An arginine on a strand of translation initiation factor 1A stood out at this site, offering both a positive charge and a long stem for a binder to lean on. Lysines and hydrophobic side chains lay nearby. The binder was a nanobody, numbered here sequentially along its chain. All structures and binding effects were computed, and none was measured.

Target sequence: MSKNEEGSSRELVLPGEGQLVGVVAQLLGFNRVKVKCADGKTRICRIPGKMIKKIWLREGDLVLVAPWDFQSDQKGDIIWRYDRNEIKILKSKGLLGVLA

Starting nanobody: EVQLVESGGGVVQPGGSLRLSCAASGSISNVSVMAWYRQAPGKQRELVALILDDGAINSADSVKGRFTISRVNAKDTVYLQMNSLRPEDTALYYCYMFESVGRSSYDYWGQGTLVTVSS

## Round 1: S32L

The first mutation, S32L, replaced a CDR1 serine that only grazed the target's Ile44. Predicted binding was greatly improved over the starting design. Leu32 rested against the target's Ile44 and Gln74, probably covering nonpolar surface that serine was too small to reach. This variant became the current lead.

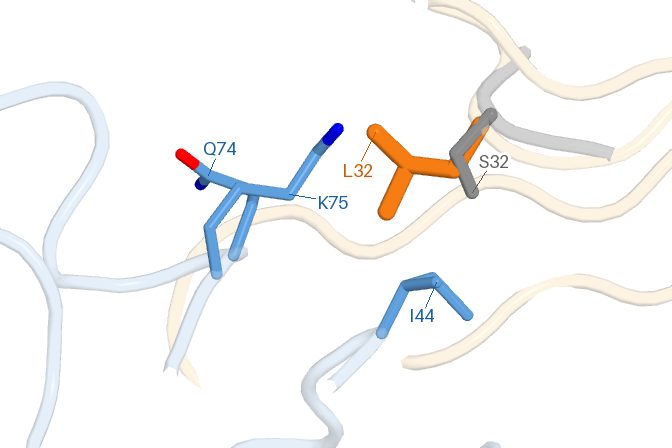
S32L beside the target's Ile44, Gln74 and Lys75, with the old side chain gray, the new one orange and target residues blue. Throughout, dashed lines are the polar contacts of just the one model drawn; a bond that most other predictions lack is treated as absent in the text.

## Round 2: D53Q, R103K, S105T

D53Q changed a CDR2 aspartate salt-bridged to the target's Lys75. In CDR3, R103K replaced an arginine that touched the target's Gly40 and hydrogen-bonded to its Asp39 backbone, while S105T replaced a serine skimming its Thr42. The variant seemed, in the model, to bind more strongly than the current lead.

Gln53 hydrogen-bonded to the target's Gln71 and Lys75, Lys103 kept only the Gly40 contact, and Thr105 still brushed Thr42. Glutamine's reach to two partners may have helped, but no mutation was isolated. All three were carried forward.

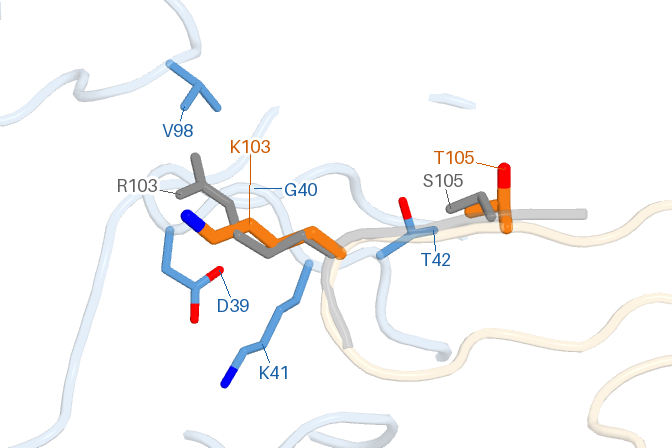
R103K and S105T near the target's Asp39, Gly40, Lys41 and Thr42.

## Round 3: L52P

L52P altered a CDR2 leucine lying against the target's Arg32. The predicted effect on binding was positive. Pro52 kept that contact, while the binder's Leu47 and Leu50 gained the target's Phe30, and its Asp54 gained the target's Trp68. Proline restricts the backbone and may have settled the loop in a shape that suited its neighbors. It joined the current lead.

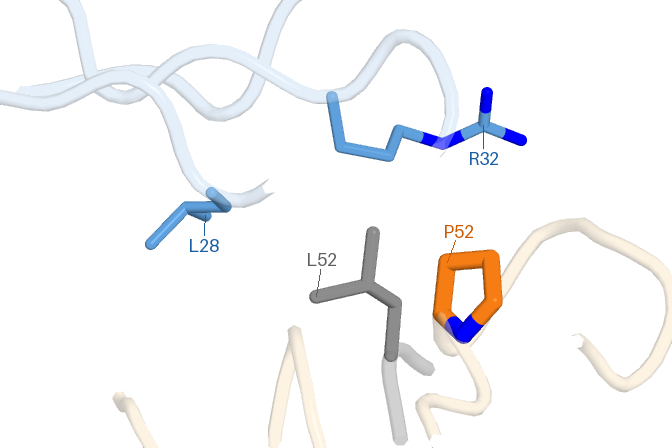
L52P with the target's Leu28 and Arg32.

## Round 4: F98D

F98D replaced the CDR3 phenylalanine nestled against the target's Lys34, Thr42 and Ile44. It was predicted to be highly detrimental, and no reliable complex emerged. Aspartate might pair with a lysine, but probably could not replace a ring covering the nonpolar parts of three side chains.

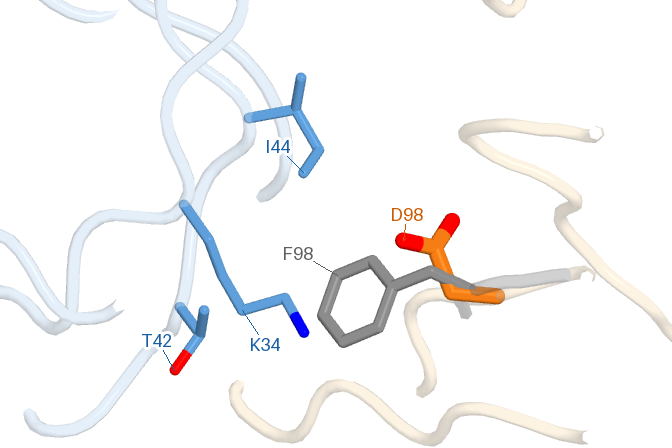
F98D overlaid on the earlier pose, with the target's Lys34, Thr42 and Ile44.

## Round 5: D54L, G55Y, S100Y

In CDR2, D54L removed a salt bridge to the target's Arg32 and contacts with its Trp68 and Lys75, while G55Y replaced a glycine just reaching Arg32. In CDR3, S100Y changed a serine hydrogen-bonded to the target's Thr42 backbone. The variant was expected to bind far worse and could not be placed with confidence. Lost charge pairing or added bulk could have been responsible.

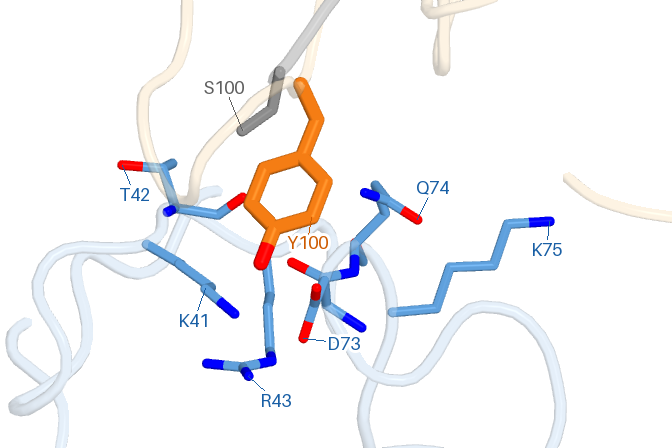
S100Y overlaid on the earlier pose, near the target's Lys41, Thr42, Arg43 and Gln74.

## Round 6: N58R

N58R changed a CDR2 asparagine that by now lay against the target's Phe30. Modelled binding was much less tight than for the current lead. Arg58 still touched Phe30 but brought positive charge close to the target's Arg32, and the binder's Leu50 lost the target's Leu28. Repulsion between the arginines was a likely cause.

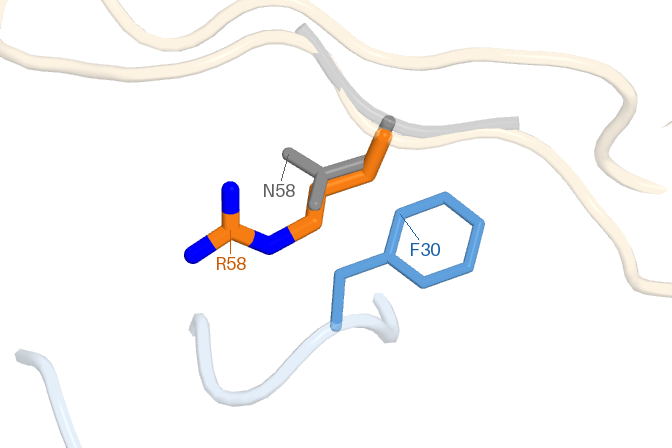
N58R beside the target's Phe30.

## Round 7: S100Y

S100Y, now alone, replaced the serine bonded to the target's Thr42 backbone. Predicted binding was severely impaired, with no dependable pose. A short hydroxyl side chain can sit close to a strand's backbone, where a tyrosine ring probably would not fit. This mutation could by itself account for round 5.

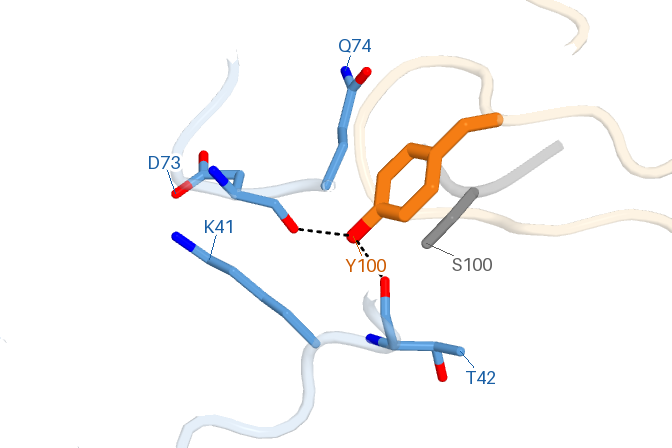
S100Y among the target's Lys41, Thr42, Asp73 and Gln74.

## Round 8: P52R, D54S, G102P

P52R and D54S replaced the proline touching the target's Arg32 and the aspartate paired with it. G102P changed a CDR3 glycine at the fringe of the target's Lys41. The variant appeared to bind far less strongly in the model, and its placement was uncertain. Adding positive charge while removing negative charge near Arg32 plausibly hurt, though the new proline might also have distorted CDR3.

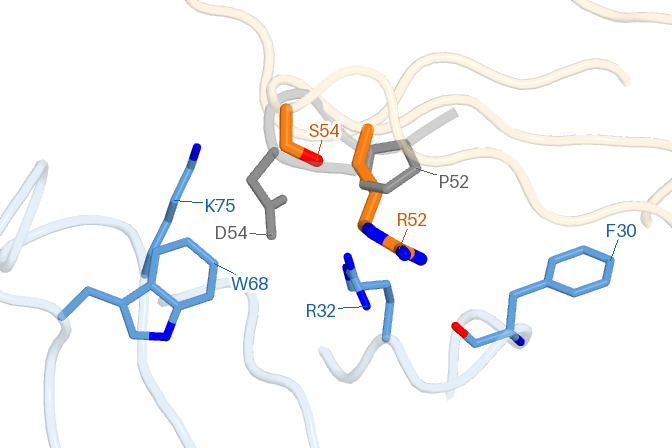
P52R and D54S overlaid on the earlier pose, with the target's Phe30, Arg32, Trp68 and Lys75.

## Round 9: F98A

F98A trimmed the ring contacting the target's Lys34, Thr42 and Ile44 to a methyl group. The computed effect was strongly negative, leaving no trustworthy pose. Since alanine adds no charge, losing the ring probably explained much of round 4 as well.

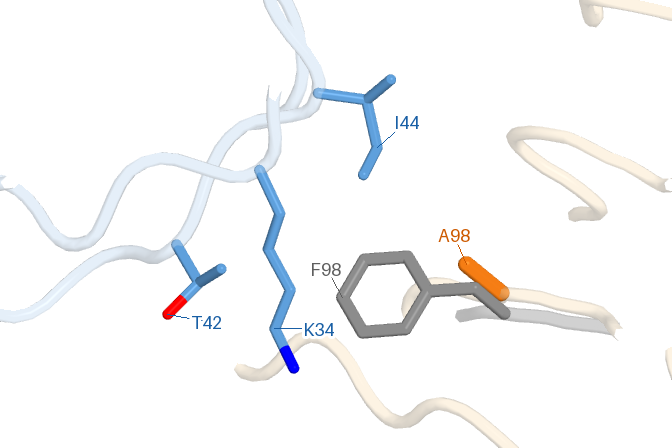
F98A facing the target's Lys34, Thr42 and Ile44.

## Round 10: L32D, I57T, N58D

L32D replaced the leucine on the target's Ile44 and Gln74. In CDR2, I57T changed a residue with no consistent target contact, and N58D the asparagine on the target's Phe30. Together they were predicted to be very harmful, and the binder found no clear position. Both aspartates put charge where hydrophobic partners lay, a plausible cost that could not be assigned to either alone.

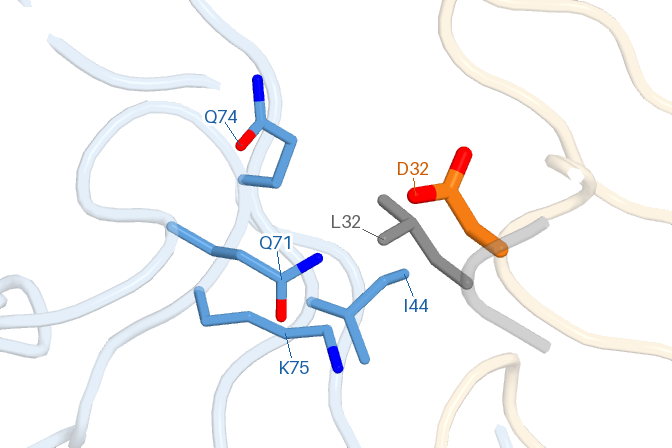
L32D near the target's Ile44, Gln71, Gln74 and Lys75.

## Round 11: P52A

P52A replaced the proline resting on the target's Arg32. This variant was expected to bind worse. Ala52 hardly reached Arg32, and the binder's Asp54 lost the target's Trp68. The binder's Leu50 traded the target's Leu28 for Arg32, and its Leu47 gained the target's Gly29. The rearrangement suggested that proline offered shape and rigidity beyond simply being smaller than leucine.

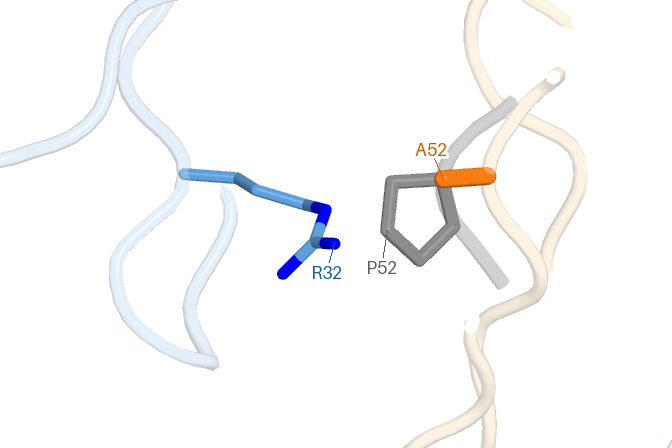
P52A beside the target's Arg32.

## Round 12: P52K, Q53K, F98R

P52K changed the proline on the target's Arg32, Q53K the glutamine bonded to its Gln71 and Lys75, and F98R the ring over its Lys34, Thr42 and Ile44. Modelled binding was far weaker than for the current lead, without a credible pose. Each new positive charge would have faced another, although losing Phe98 might have sufficed.

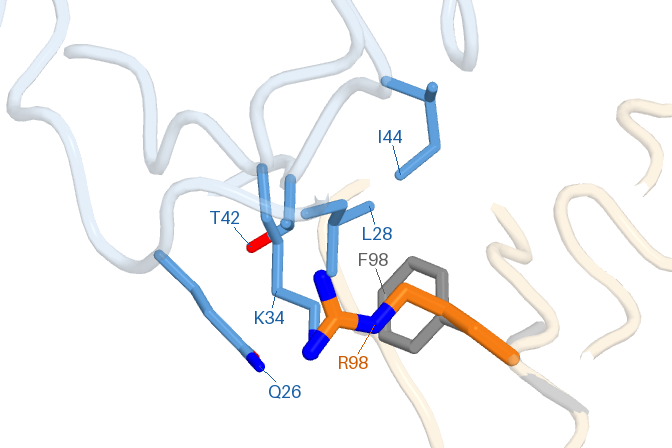
F98R overlaid on the earlier pose, with the target's Leu28, Lys34, Thr42 and Ile44.

## Round 13: S59Y

S59Y enlarged a CDR2 serine in glancing contact with the target's Phe30. Predicted binding was greatly impaired, and no convincing complex formed. So light an original contact did not explain the size of the loss, though the ring may have disturbed nearby packing.

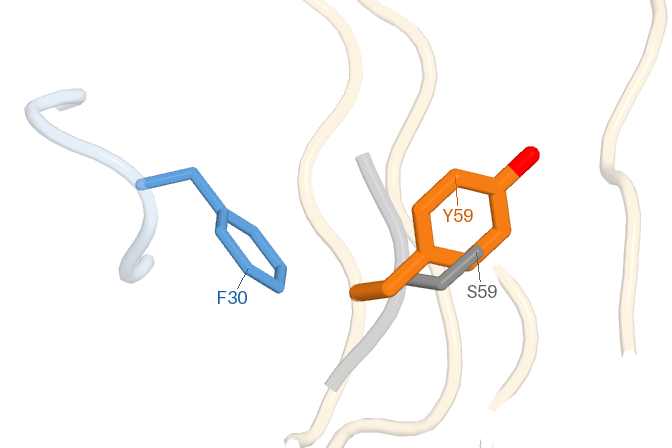
S59Y overlaid on the earlier pose, beside the target's Phe30.

## Round 14: S59F

S59F changed the same serine at the edge of the target's Phe30. The variant seemed, by prediction, to bind less strongly than the current lead. Phe59 still only brushed Phe30. The binder's Leu50 gained contact with the target's Arg32, and its Asp54 a backbone hydrogen bond there, but its Val33 lost the target's Ile44. Bulk apparently shifted the binder without adding useful packing of its own; why tyrosine cost more was unclear.

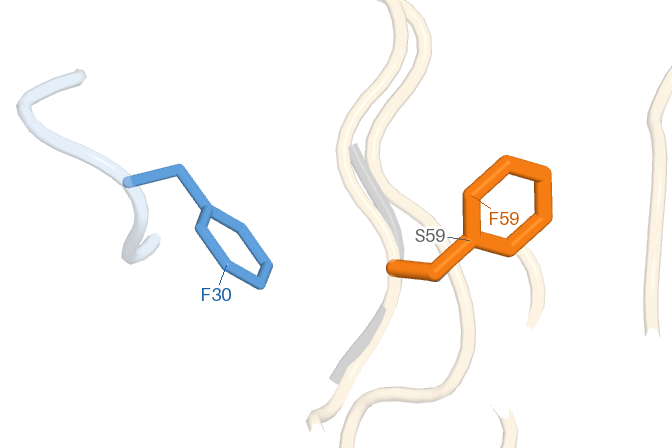
S59F beside the target's Phe30.

## Round 15: L50R, D54R, G102N

L50R replaced the CDR2 leucine spanning the target's Leu28 and Phe30, D54R reversed the charge paired with its Arg32, and G102N changed the glycine grazing its Lys41. The predicted effect was sharply negative, with no settled pose. Charge on a hydrophobic patch and repulsion from Arg32 were both plausible causes.

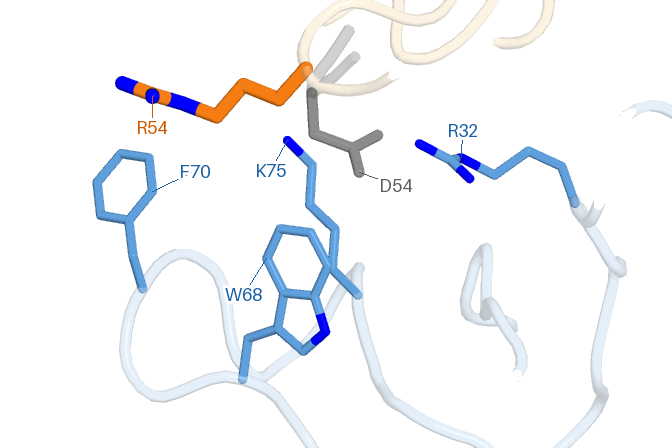
D54R overlaid on the earlier pose, with the target's Arg32, Trp68, Phe70 and Lys75.

## Round 16: G55Y

G55Y, on its own, replaced the glycine that just reached the target's Arg32. It was predicted to be detrimental. Tyr55 made no lasting target contact, so it may have sacrificed glycine's backbone freedom for nothing in return. The loss was smaller than with S100Y, its companion in round 5.

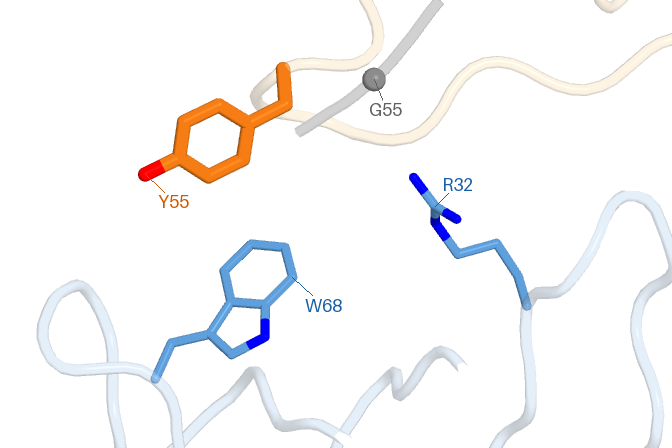
G55Y near the target's Arg32 and Trp68.

## Round 17: L50N, D54W, N58L

L50N changed the leucine on the target's Leu28 and Phe30, D54W the aspartate bridging to its Arg32, and N58L the asparagine touching its Phe30. The variant was expected to bind much worse, and its pose remained unresolved. Reduced hydrophobic cover and the missing salt bridge may both have contributed.

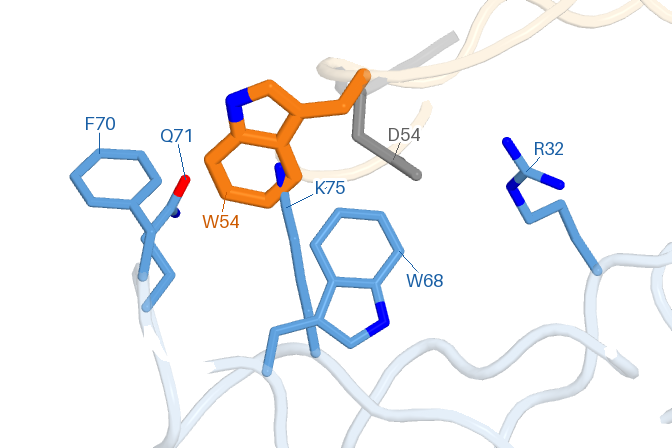
D54W overlaid on the earlier pose, among the target's Arg32, Trp68, Phe70 and Lys75.

## Round 18: P52F, S104Y, T105S

P52F replaced the proline on the target's Arg32. In CDR3, S104Y changed a serine with no regular target contact, and T105S a threonine now resting on the target's Thr42. Computed binding was far less tight than for the current lead.

Phe52 reached the target's Leu28, Phe30, Arg32 and Ile44, Ser105 hydrogen-bonded to Thr42, and Tyr104 stayed unengaged. The binder's Ala56 and Asn58 also gained contacts along the target's Leu28 to Phe30. However, the contacts that had arrived with proline, to Phe30 and Trp68, disappeared. The large ring may have displaced a better arrangement, though it was never tested alone.

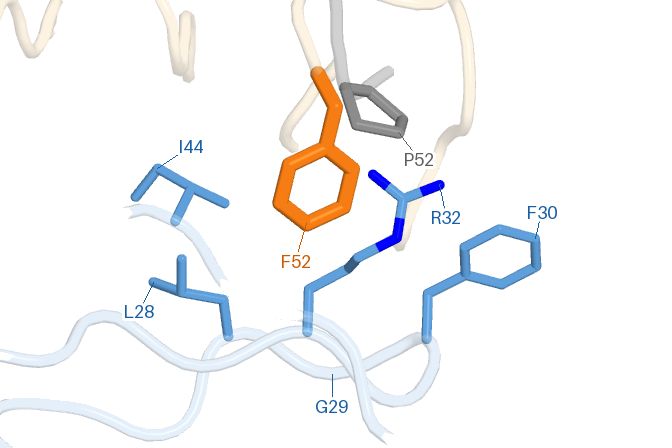
P52F among the target's Leu28, Gly29, Phe30, Arg32 and Ile44.

## What the target wanted

The best design was the round 3 variant, carrying S32L, L52P, D53Q, R103K and S105T. It had a confidently modelled interface and was predicted to bind far better than the start.

Final nanobody: EVQLVESGGGVVQPGGSLRLSCAASGSISNVLVMAWYRQAPGKQRELVALIPQDGAINSADSVKGRFTISRVNAKDTVYLQMNSLRPEDTALYYCYMFESVGKSTYDYWGQGTLVTVSS

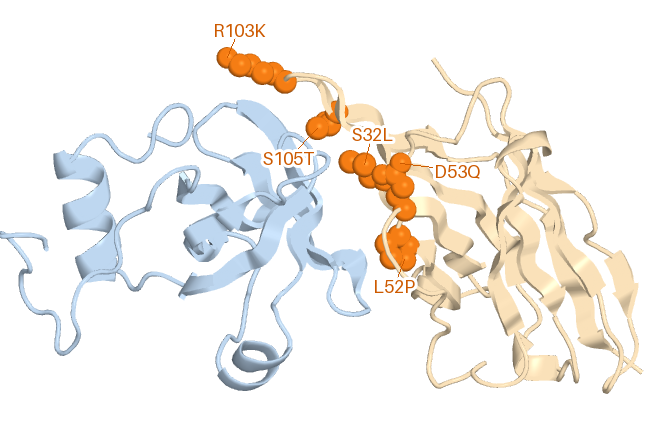
The final complex, with the target pale blue, the binder pale orange and side chains differing from the start as orange spheres.

The predictions favored hydrophobic cover for the target's Ile44, supplied by the binder's Leu32, Val33 and aromatic Phe98. Single mutations also supported a compact, rigid Pro52 against the target's Arg32, a small Ser100 at its Thr42 backbone, and keeping the binder's Gly55 and Ser59 small.

Other preferences rested on modelled contacts or combined mutations. The binder's Leu47 and Leu50 covered the target's Phe30, with Leu50 also reaching Leu28. The target's positive charges took acidic or polar partners: Asp54 for Arg32, Gln53 for Lys75, and Tyr96 and Asp107 for Lys34.

The predictions argued against positive charge near the target's Arg32, loss of the ring at binder position 98, and aromatic bulk at binder positions 55, 59 and 100.